The starting design was a 63-residue minibinder whose two helices lay along a largely helical stretch of a HAMP domain-containing protein from Nostoc.

Target sequence: MSLSIAIATLLAIYTSQAIARPIQAVTHVAQQVTEESNFDLQAPVTTNDEVGILVTSLNRLILEVQQLITVQNDANEQLEVYSQVLEEKVRERTRELNEKNLSLKMALEELRCTQPQVGETEENSDKT

Starting design: MNDSDSEEEEKLKAISSLIDIISFGLDILDKIDKKGDGPQARIAKARAIEIIEISISLIYDIL

Here is the predicted structure of the unmutated complex.
């Protein structure tokens, strides 16, 4: 086997082990995170070079997105509690307005019956 | 047949995976933009941009 074939084979093995496979591993984790919505996943950091920095940064992104989701879920829970309190307050206010409306109608009807000044006065005046 | 063709195949696999990571970063940026603003959202956006930049840099190093 010629020396140049051996060197080319060693370069292909090195490229596969040091560059391609770690990048493929982190890509699979990113795909699993997206497809499964599982932000607890982390890729192993196996190199000390720019590939290692990429993996570390991707692991941080996954954690940062999980924190964002957690904050959003907490806010949604708080909104649901506020919505329930607001619904109860709207119900109570609506009941109060209904009671005042009924009380006003009763007072106006009582006023027509006990002080029939305009209608009855005109009718009585016309008799004479 | 050729050992240089095998090395080129491994480089193309790495580049394809880096393009997938760039797509992941862009997808995260789009999702964060739709969910609004906040300090945590800004941190995640900056990280996604960093990952895209590192991935592009690695593609150039491989080429």
């Amino acid at each position: 086997m010629s020396l140049s074939i051996a060197i080319a084979t060693l370069l292909a093995i090195y490229t596969s082990q040091a560059i391609a496979r770690p990048i493929q591993a982190v890509t699979h984790v990113a795909q699993q995170v997206t497809e499964e919505s599982n932000f607890d996943l982390q890729a192993p950091v196996t190199t000390n070079d720019e590939v290692g920095i990429l993996v570390t940064s991707l692991n941080r992104l996954i954690l940062e997105v999980q924190q964002l989701i957690t904050v959003q879920n907490d806010a949604n829970e708080q909104l649901e509690v506020y919505s329930q309190v607001l619904e109860e307050k709207v119900r109570e206010r609506t009941r109060e307005l209904n009671e005042k409306n009924l009380s006003l109608k009763m007072a106006l009807e009582e006023l027509r019956c006990t002080q029939p000044q305009v209608g009855e006065t005109e009718e009585n005046s016309d008799k004479t | 047949m050729n050992d240089s063709d095998s090395e080129e195949e491994e480089k193309l696999k790495a580049i394809s995976s880096l393009i997938d990571i760039i797509s992941f970063g862009l997808d995260i940026l789009d999702k964060i933009d739709k969910k609004g603003d906040g300090p945590q959202a800004r941190i995640a956006k900056a990280r996604a941009i960093e990952i895209i930049e590192i991935s592009i840099s690695l593609i150039y190093d491989i080429l």

The binder's first helix set Leu18, Ile21, Phe24 and Ile28 against the target, while its second contributed Ile51, Ile54 and Leu58. Between them, they covered the target's Ile23, Leu54, Leu58 and Leu61. Every structure and binding outcome here comes from computation, not experiment.

## Step 1: Positions 6, 21 and 58

The binder received isoleucine in place of Ser6, glutamine in place of Ile21 and tyrosine in place of Leu58. Ser6 had grazed the target's Ala12, Ile21 had met its Thr27 and Leu54, and Leu58 its Glu50, Val51 and Leu54. This was expected to hurt badly, and no reliable pose emerged. Polar groups may have suited the greasy surface poorly.

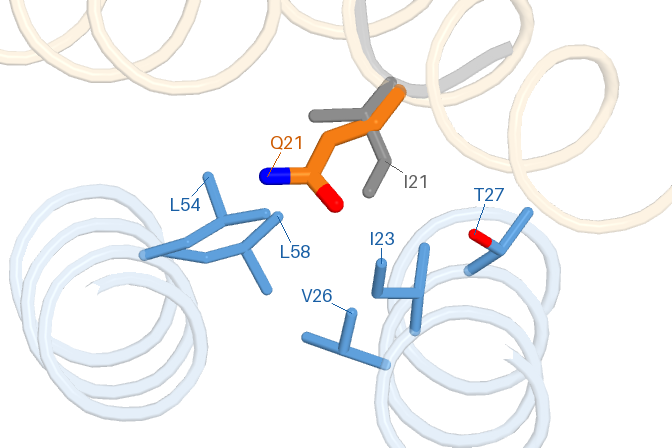
Glutamine in place of Ile21, overlaid on the earlier pose near target Thr27 and Leu54, with the old side chain gray, the new orange and the target blue. Dashes in these pictures mark polar contacts in a single prediction; the text goes by what most predictions agree on, which may be fewer bonds.

## Step 2: Positions 43 and 50

Next came tyrosine in place of Ile43, which rested on target Glu64, and alanine in place of Glu50, which skimmed target Ser57. The pair was expected to hurt greatly. With the pose uncertain, these modest contacts offered little explanation.

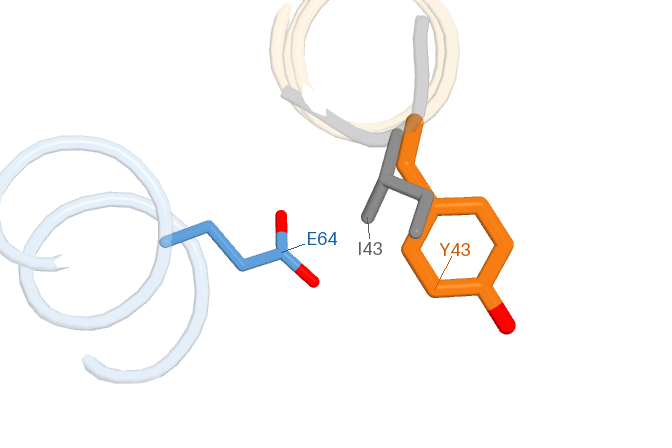
Tyrosine in place of Ile43, beside target Glu64.

## Step 3: Positions 20 and 62

This step put serine in place of Asp20, which brushed target Thr27 and Gln31, and alanine in place of Ile62, which leaned on target Ile19. It was expected to hurt. Ser20 kept the light contacts, but Ala62 held none steadily, suggesting that alanine was too short.

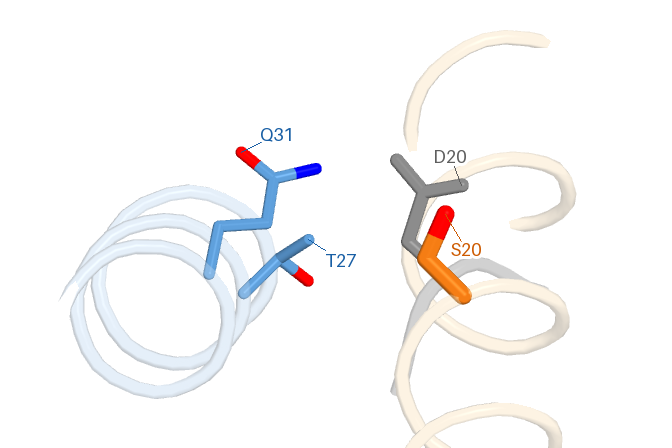
Serine in place of Asp20, near target Thr27 and Gln31.

## Step 4: Positions 40, 47 and 54

The replacements were lysine in place of Gln40, lysine in place of Arg47 and alanine in place of Ile54. Gln40 had touched target Gln67 and Leu68, and Ile54 target Leu54. Arg47 had lain across the target's Ser57, Arg60 and Leu61, forming a salt bridge with its Glu64. Together they were expected to hurt severely, leaving no dependable pose. Lysine preserves arginine's charge but lacks its broad, flat tip, one possible cost among several.

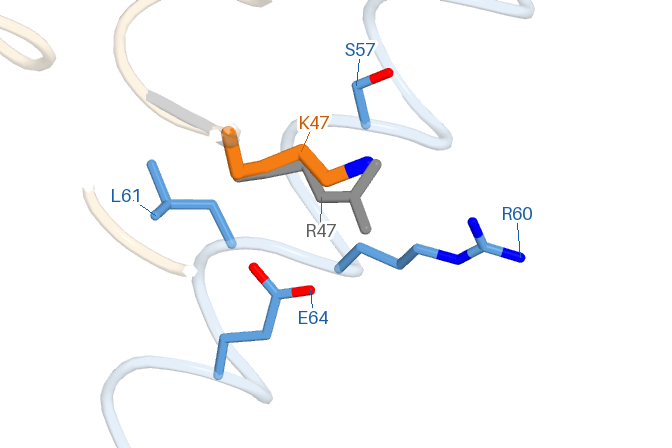
Lysine in place of Arg47, overlaid on the earlier pose near target Arg60 and Glu64.

## Step 5: Positions 17, 47 and 48

Here the binder took leucine in place of Ser17, methionine in place of Arg47 and leucine in place of Ala48. Ser17 had sat against target Ile23, Gln24 and Thr27, Arg47 had paired with target Glu64, and Ala48 had touched target Leu61. The changes were expected to hurt heavily, and the pose became uncertain. Methionine cannot form a salt bridge, and either leucine might have crowded the interface.

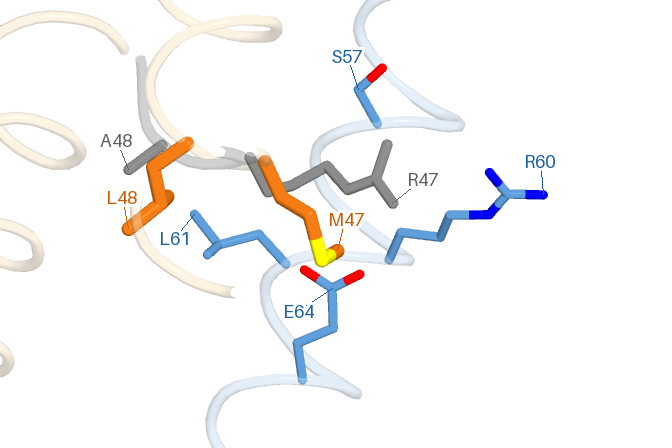
Methionine in place of Arg47 and leucine in place of Ala48, overlaid on the earlier pose near target Leu61 and Glu64.

## Step 6: Positions 10 and 58

Alanine in place of Glu10, a neighbor of target Thr15 and Ser16, accompanied lysine in place of Leu58, which covered target Val51 and Leu54. The two were expected to hurt sharply. No convincing pose formed, perhaps because a charge now faced nonpolar side chains.

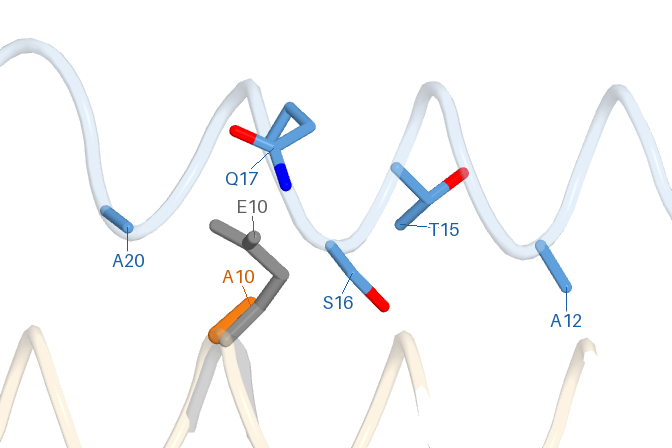
Alanine in place of Glu10, near target Thr15 and Ser16.

## Step 7: Positions 7, 21 and 47

This variant had glutamine in place of Glu7, phenylalanine in place of Ile21 and alanine in place of Arg47. Glu7 had skimmed target Leu11, Ala12 and Thr15, Ile21 had met target Thr27 and Leu54, and Arg47 had bridged to target Glu64. The set was expected to hurt badly and gave no trustworthy pose. An ill-fitting ring or the missing salt bridge could have been responsible.

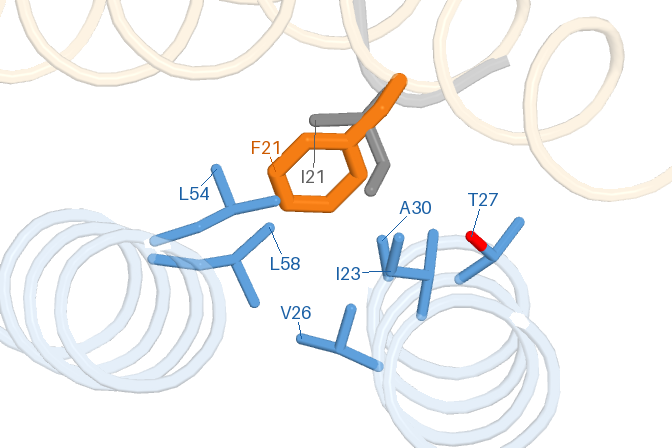
Phenylalanine in place of Ile21, overlaid on the earlier pose near target Thr27 and Leu54.

## Step 8: Positions 7, 40 and 51

Alanine in place of Glu7 joined lysine in place of Gln40 and tyrosine in place of Ile51. Glu7 had brushed the target around Ala12, Gln40 had hydrogen-bonded to its Gln67, and Ile51 had nestled against its Ser57, Leu58 and Leu61. This was expected to hurt greatly, with the pose unresolved. Tyrosine may have matched that leucine patch poorly in shape and polarity.

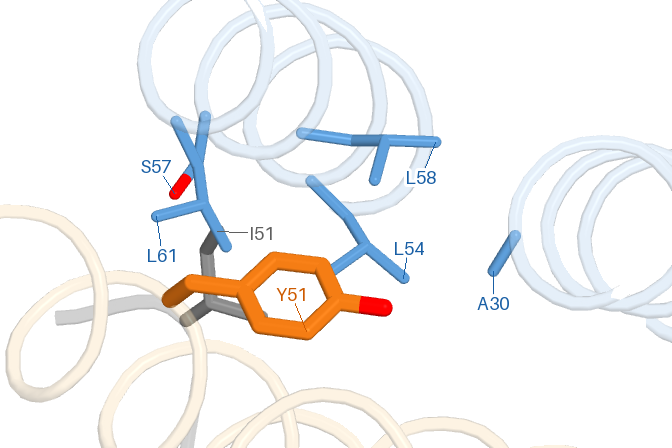
Tyrosine in place of Ile51, near target Ser57, Leu58 and Leu61.

## Step 9: Positions 24, 41 and 50

The binder got tyrosine in place of Phe24, lysine in place of Ala41 and glutamine in place of Glu50. Phe24 had pressed on target Ala30 and Leu58, while Ala41 and Glu50 had grazed target Leu68 and Ser57, respectively. The trio was expected to hurt severely and yielded no firm pose. Burying a hydroxyl or a charge beside leucines may have been costly.

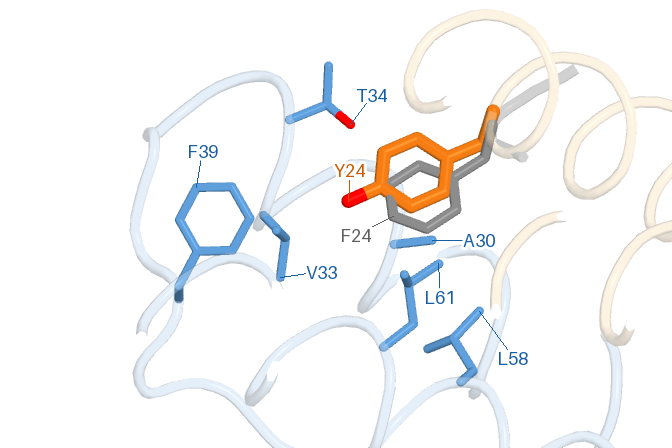
Tyrosine in place of Phe24, overlaid on the earlier pose near target Ala30 and Leu58.

## Step 10: Positions 3 and 17

This step paired histidine in place of Asp3 with glycine in place of Ser17. Asp3 had touched target Ala8 and hydrogen-bonded to Thr9, while Ser17 had met target Ile23 and Gln24, with a backbone hydrogen bond to Thr27. The pair was expected to help and became the current lead.

His3 lay against target Ile5 and Ala8, and Gly17 kept the backbone bond. The binder's Lys13 gained a backbone hydrogen bond to target Gln24, and Phe24 reached target Val33. Glycine may have let the helices settle closer, though neither replacement was tested alone.

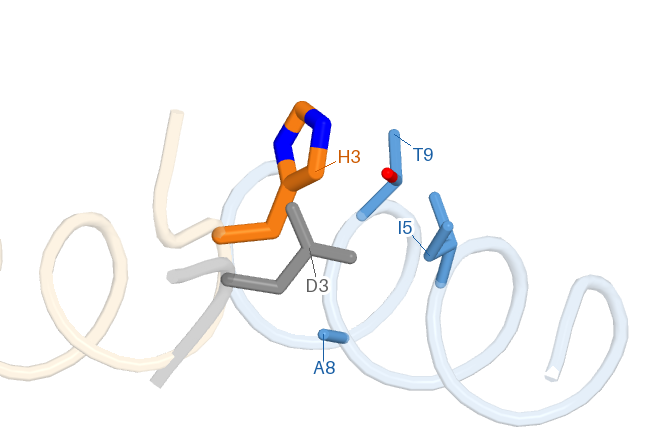
Histidine in place of Asp3, near target Ile5, Ala8 and Thr9.

## Step 11: Positions 4, 17 and 18

The current lead received threonine in place of Ser4, threonine in place of Gly17 and isoleucine in place of Leu18. These had respectively brushed the target's Ala8, bonded to its Thr27 and rested on its Ile23. The changes were expected to hurt heavily, and no reliable pose remained. Branching near the backbone may have obstructed a close approach.

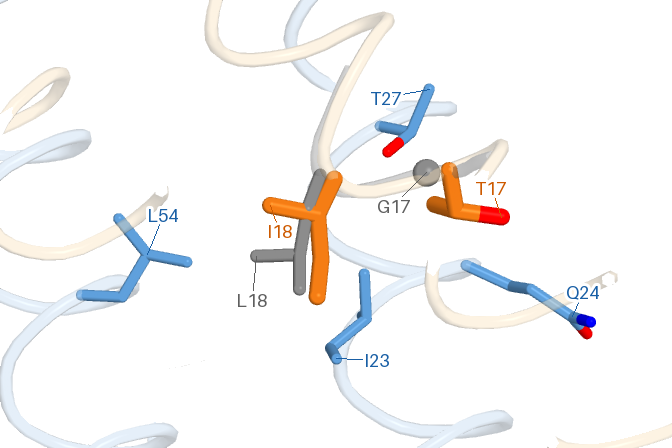
Threonine in place of Gly17 and isoleucine in place of Leu18, near target Ile23 and Thr27.

## Step 12: Positions 7 and 58

Leucine in place of Glu7, lightly touching the target around Ala12, came with histidine in place of Leu58, which sat on target Glu50, Val51 and Leu54. They were expected to hurt badly, leaving the pose in doubt. Like tyrosine and lysine, histidine brought polarity to a spot that seemed to prefer hydrocarbon.

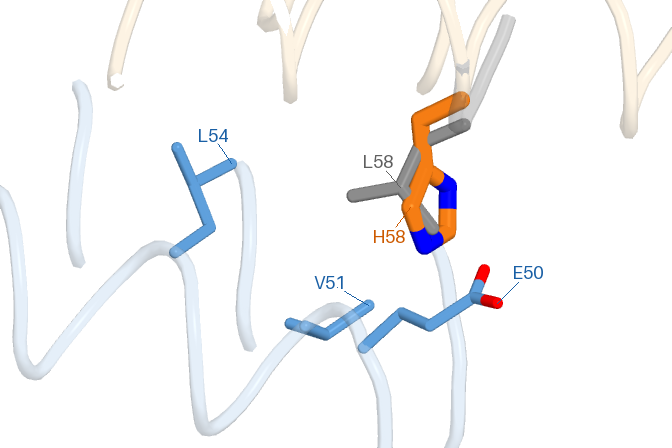
Histidine in place of Leu58, near target Glu50, Val51 and Leu54.

## Step 13: Positions 4, 35 and 40

The replacements were histidine in place of Ser4, leucine in place of Lys35 and leucine in place of Gln40. In the current lead, these had only grazed the target, at Ala8, at Gln72, and at Gln67 and Leu68, respectively. The combination was expected to help, and all three were carried forward.

His4 made no lasting contact, but Leu35 settled on target Leu68 and Ile69, and Leu40 on target Gln67 and Leu68. The binder's Ile28 and Lys31 also reached target Phe39. The leucines probably extended the hydrophobic interface, although their contributions were not isolated.

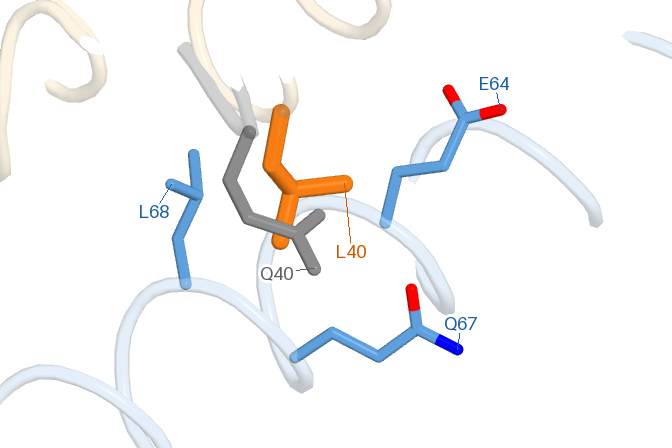
Leucine in place of Gln40, near target Gln67 and Leu68.

## Step 14: Positions 14, 21 and 44

Next were glutamate in place of Ala14, valine in place of Ile21 and glutamate in place of Ala44. Ala14 had faced target Ala20, Ile21 target Val26 and Leu54, and Ala44 had skimmed target Leu61, Glu64 and Leu68. This was expected to hurt sharply, with no dependable pose. The glutamates may have lacked room, and valine may have fitted less snugly.

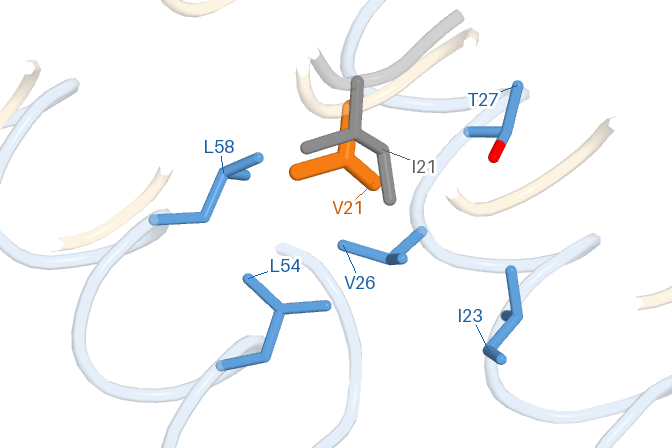
Valine in place of Ile21, overlaid on the earlier pose near target Val26 and Leu54.

## Step 15: Positions 17, 32 and 51

This variant carried phenylalanine in place of Gly17, threonine in place of Ile32 and threonine in place of Ile51. Gly17 had bonded to target Thr27, Ile32 had covered target Val65 and Leu68, and Ile51 target Leu54, Ser57, Leu58 and Leu61. It was expected to hurt greatly, and its pose was uncertain. The ring probably needed too much space, while the threonines offered less nonpolar surface.

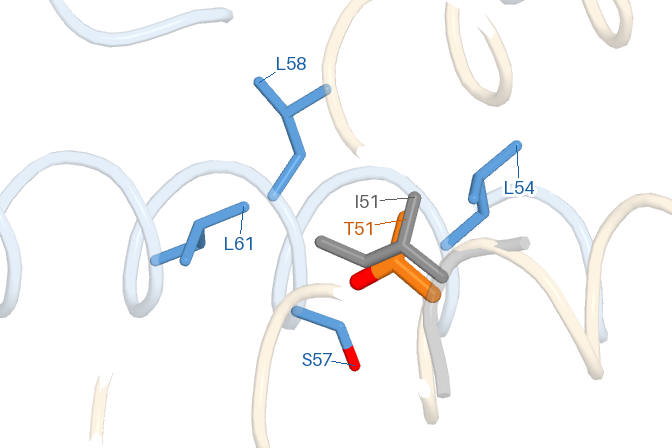
Threonine in place of Ile51, overlaid on the earlier pose near target Leu54, Leu58 and Leu61.

## Step 16: Positions 14 and 24

Valine in place of Ala14, which touched target Ala20, accompanied methionine in place of Phe24, which spanned target Ala30, Val33 and Leu58. The pair was expected to hurt severely. Val14 added target Ile23, but Met24 lost target Val33, and the binder's Lys13 lost its backbone bond to target Gln24. Valine may have wedged the helices apart, or methionine filled the ring's space poorly.

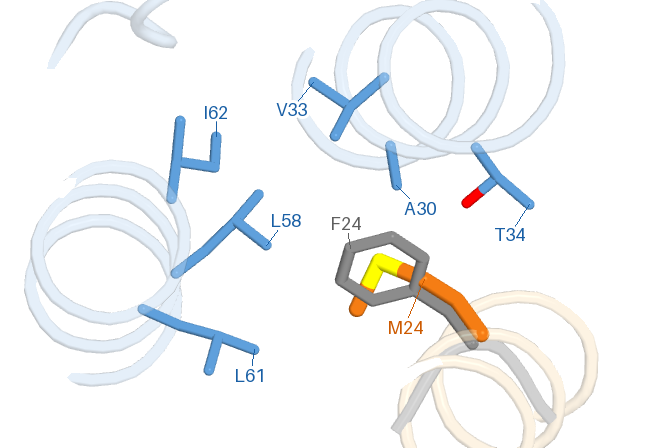
Methionine in place of Phe24, near target Ala30, Val33 and Leu58.

## Step 17: Positions 10, 20 and 35

The binder took valine in place of Glu10, lysine in place of Asp20 and phenylalanine in place of Leu35. Glu10 had touched target Thr15 and hydrogen-bonded to Ser16, Asp20 had met target Thr27, and Leu35 target Leu68 and Ile69. Little change in binding was expected, so the current lead stayed. Val10 touched target Ser16 and Gln17, Lys20 kept target Thr27, and Phe35 added target Gln72. Lost contacts, including the binder's Ile32 with target Val65, may have offset any gain.

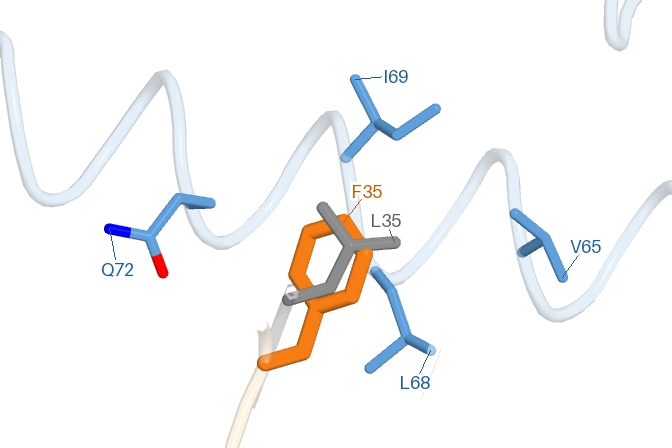
Phenylalanine in place of Leu35, near target Leu68, Ile69 and Gln72.

## What the target wants

The best design came from step 13 and carried His3, His4, Gly17, Leu35 and Leu40. It had a confidently modelled interface and was predicted to bind far better than the start.

Final design: MNHHDSEEEEKLKAISGLIDIISFGLDILDKIDKLGDGPLARIAKARAIEIIEISISLIYDIL

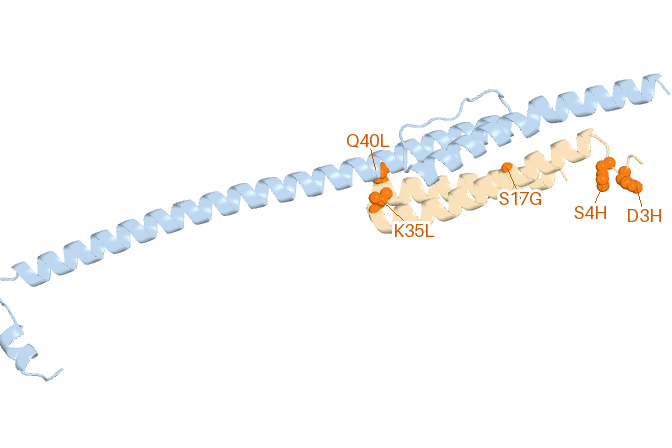
The final complex, with the target pale blue, the binder pale orange and side chains differing from the start as orange spheres.

Since replacements always came in groups, lessons about single positions remain inferences. The predictions favor a hydrophobic core of binder Ile21, Phe24, Ile51, Ile54 and Leu58 over the target's Leu54, Leu58 and Leu61, with Ile62 reaching target Ile19. They also favor nonpolar side chains at binder positions 32, 35 and 40, around target Leu68, and keeping Arg47 paired with target Glu64.

Where the first helix passes the target's Ala20 and Thr27, the models prefer very small residues, alanine at binder position 14 and glycine at 17. They argue against adding bulk there, putting polar groups into the core, or changing the size of its closely fitted side chains.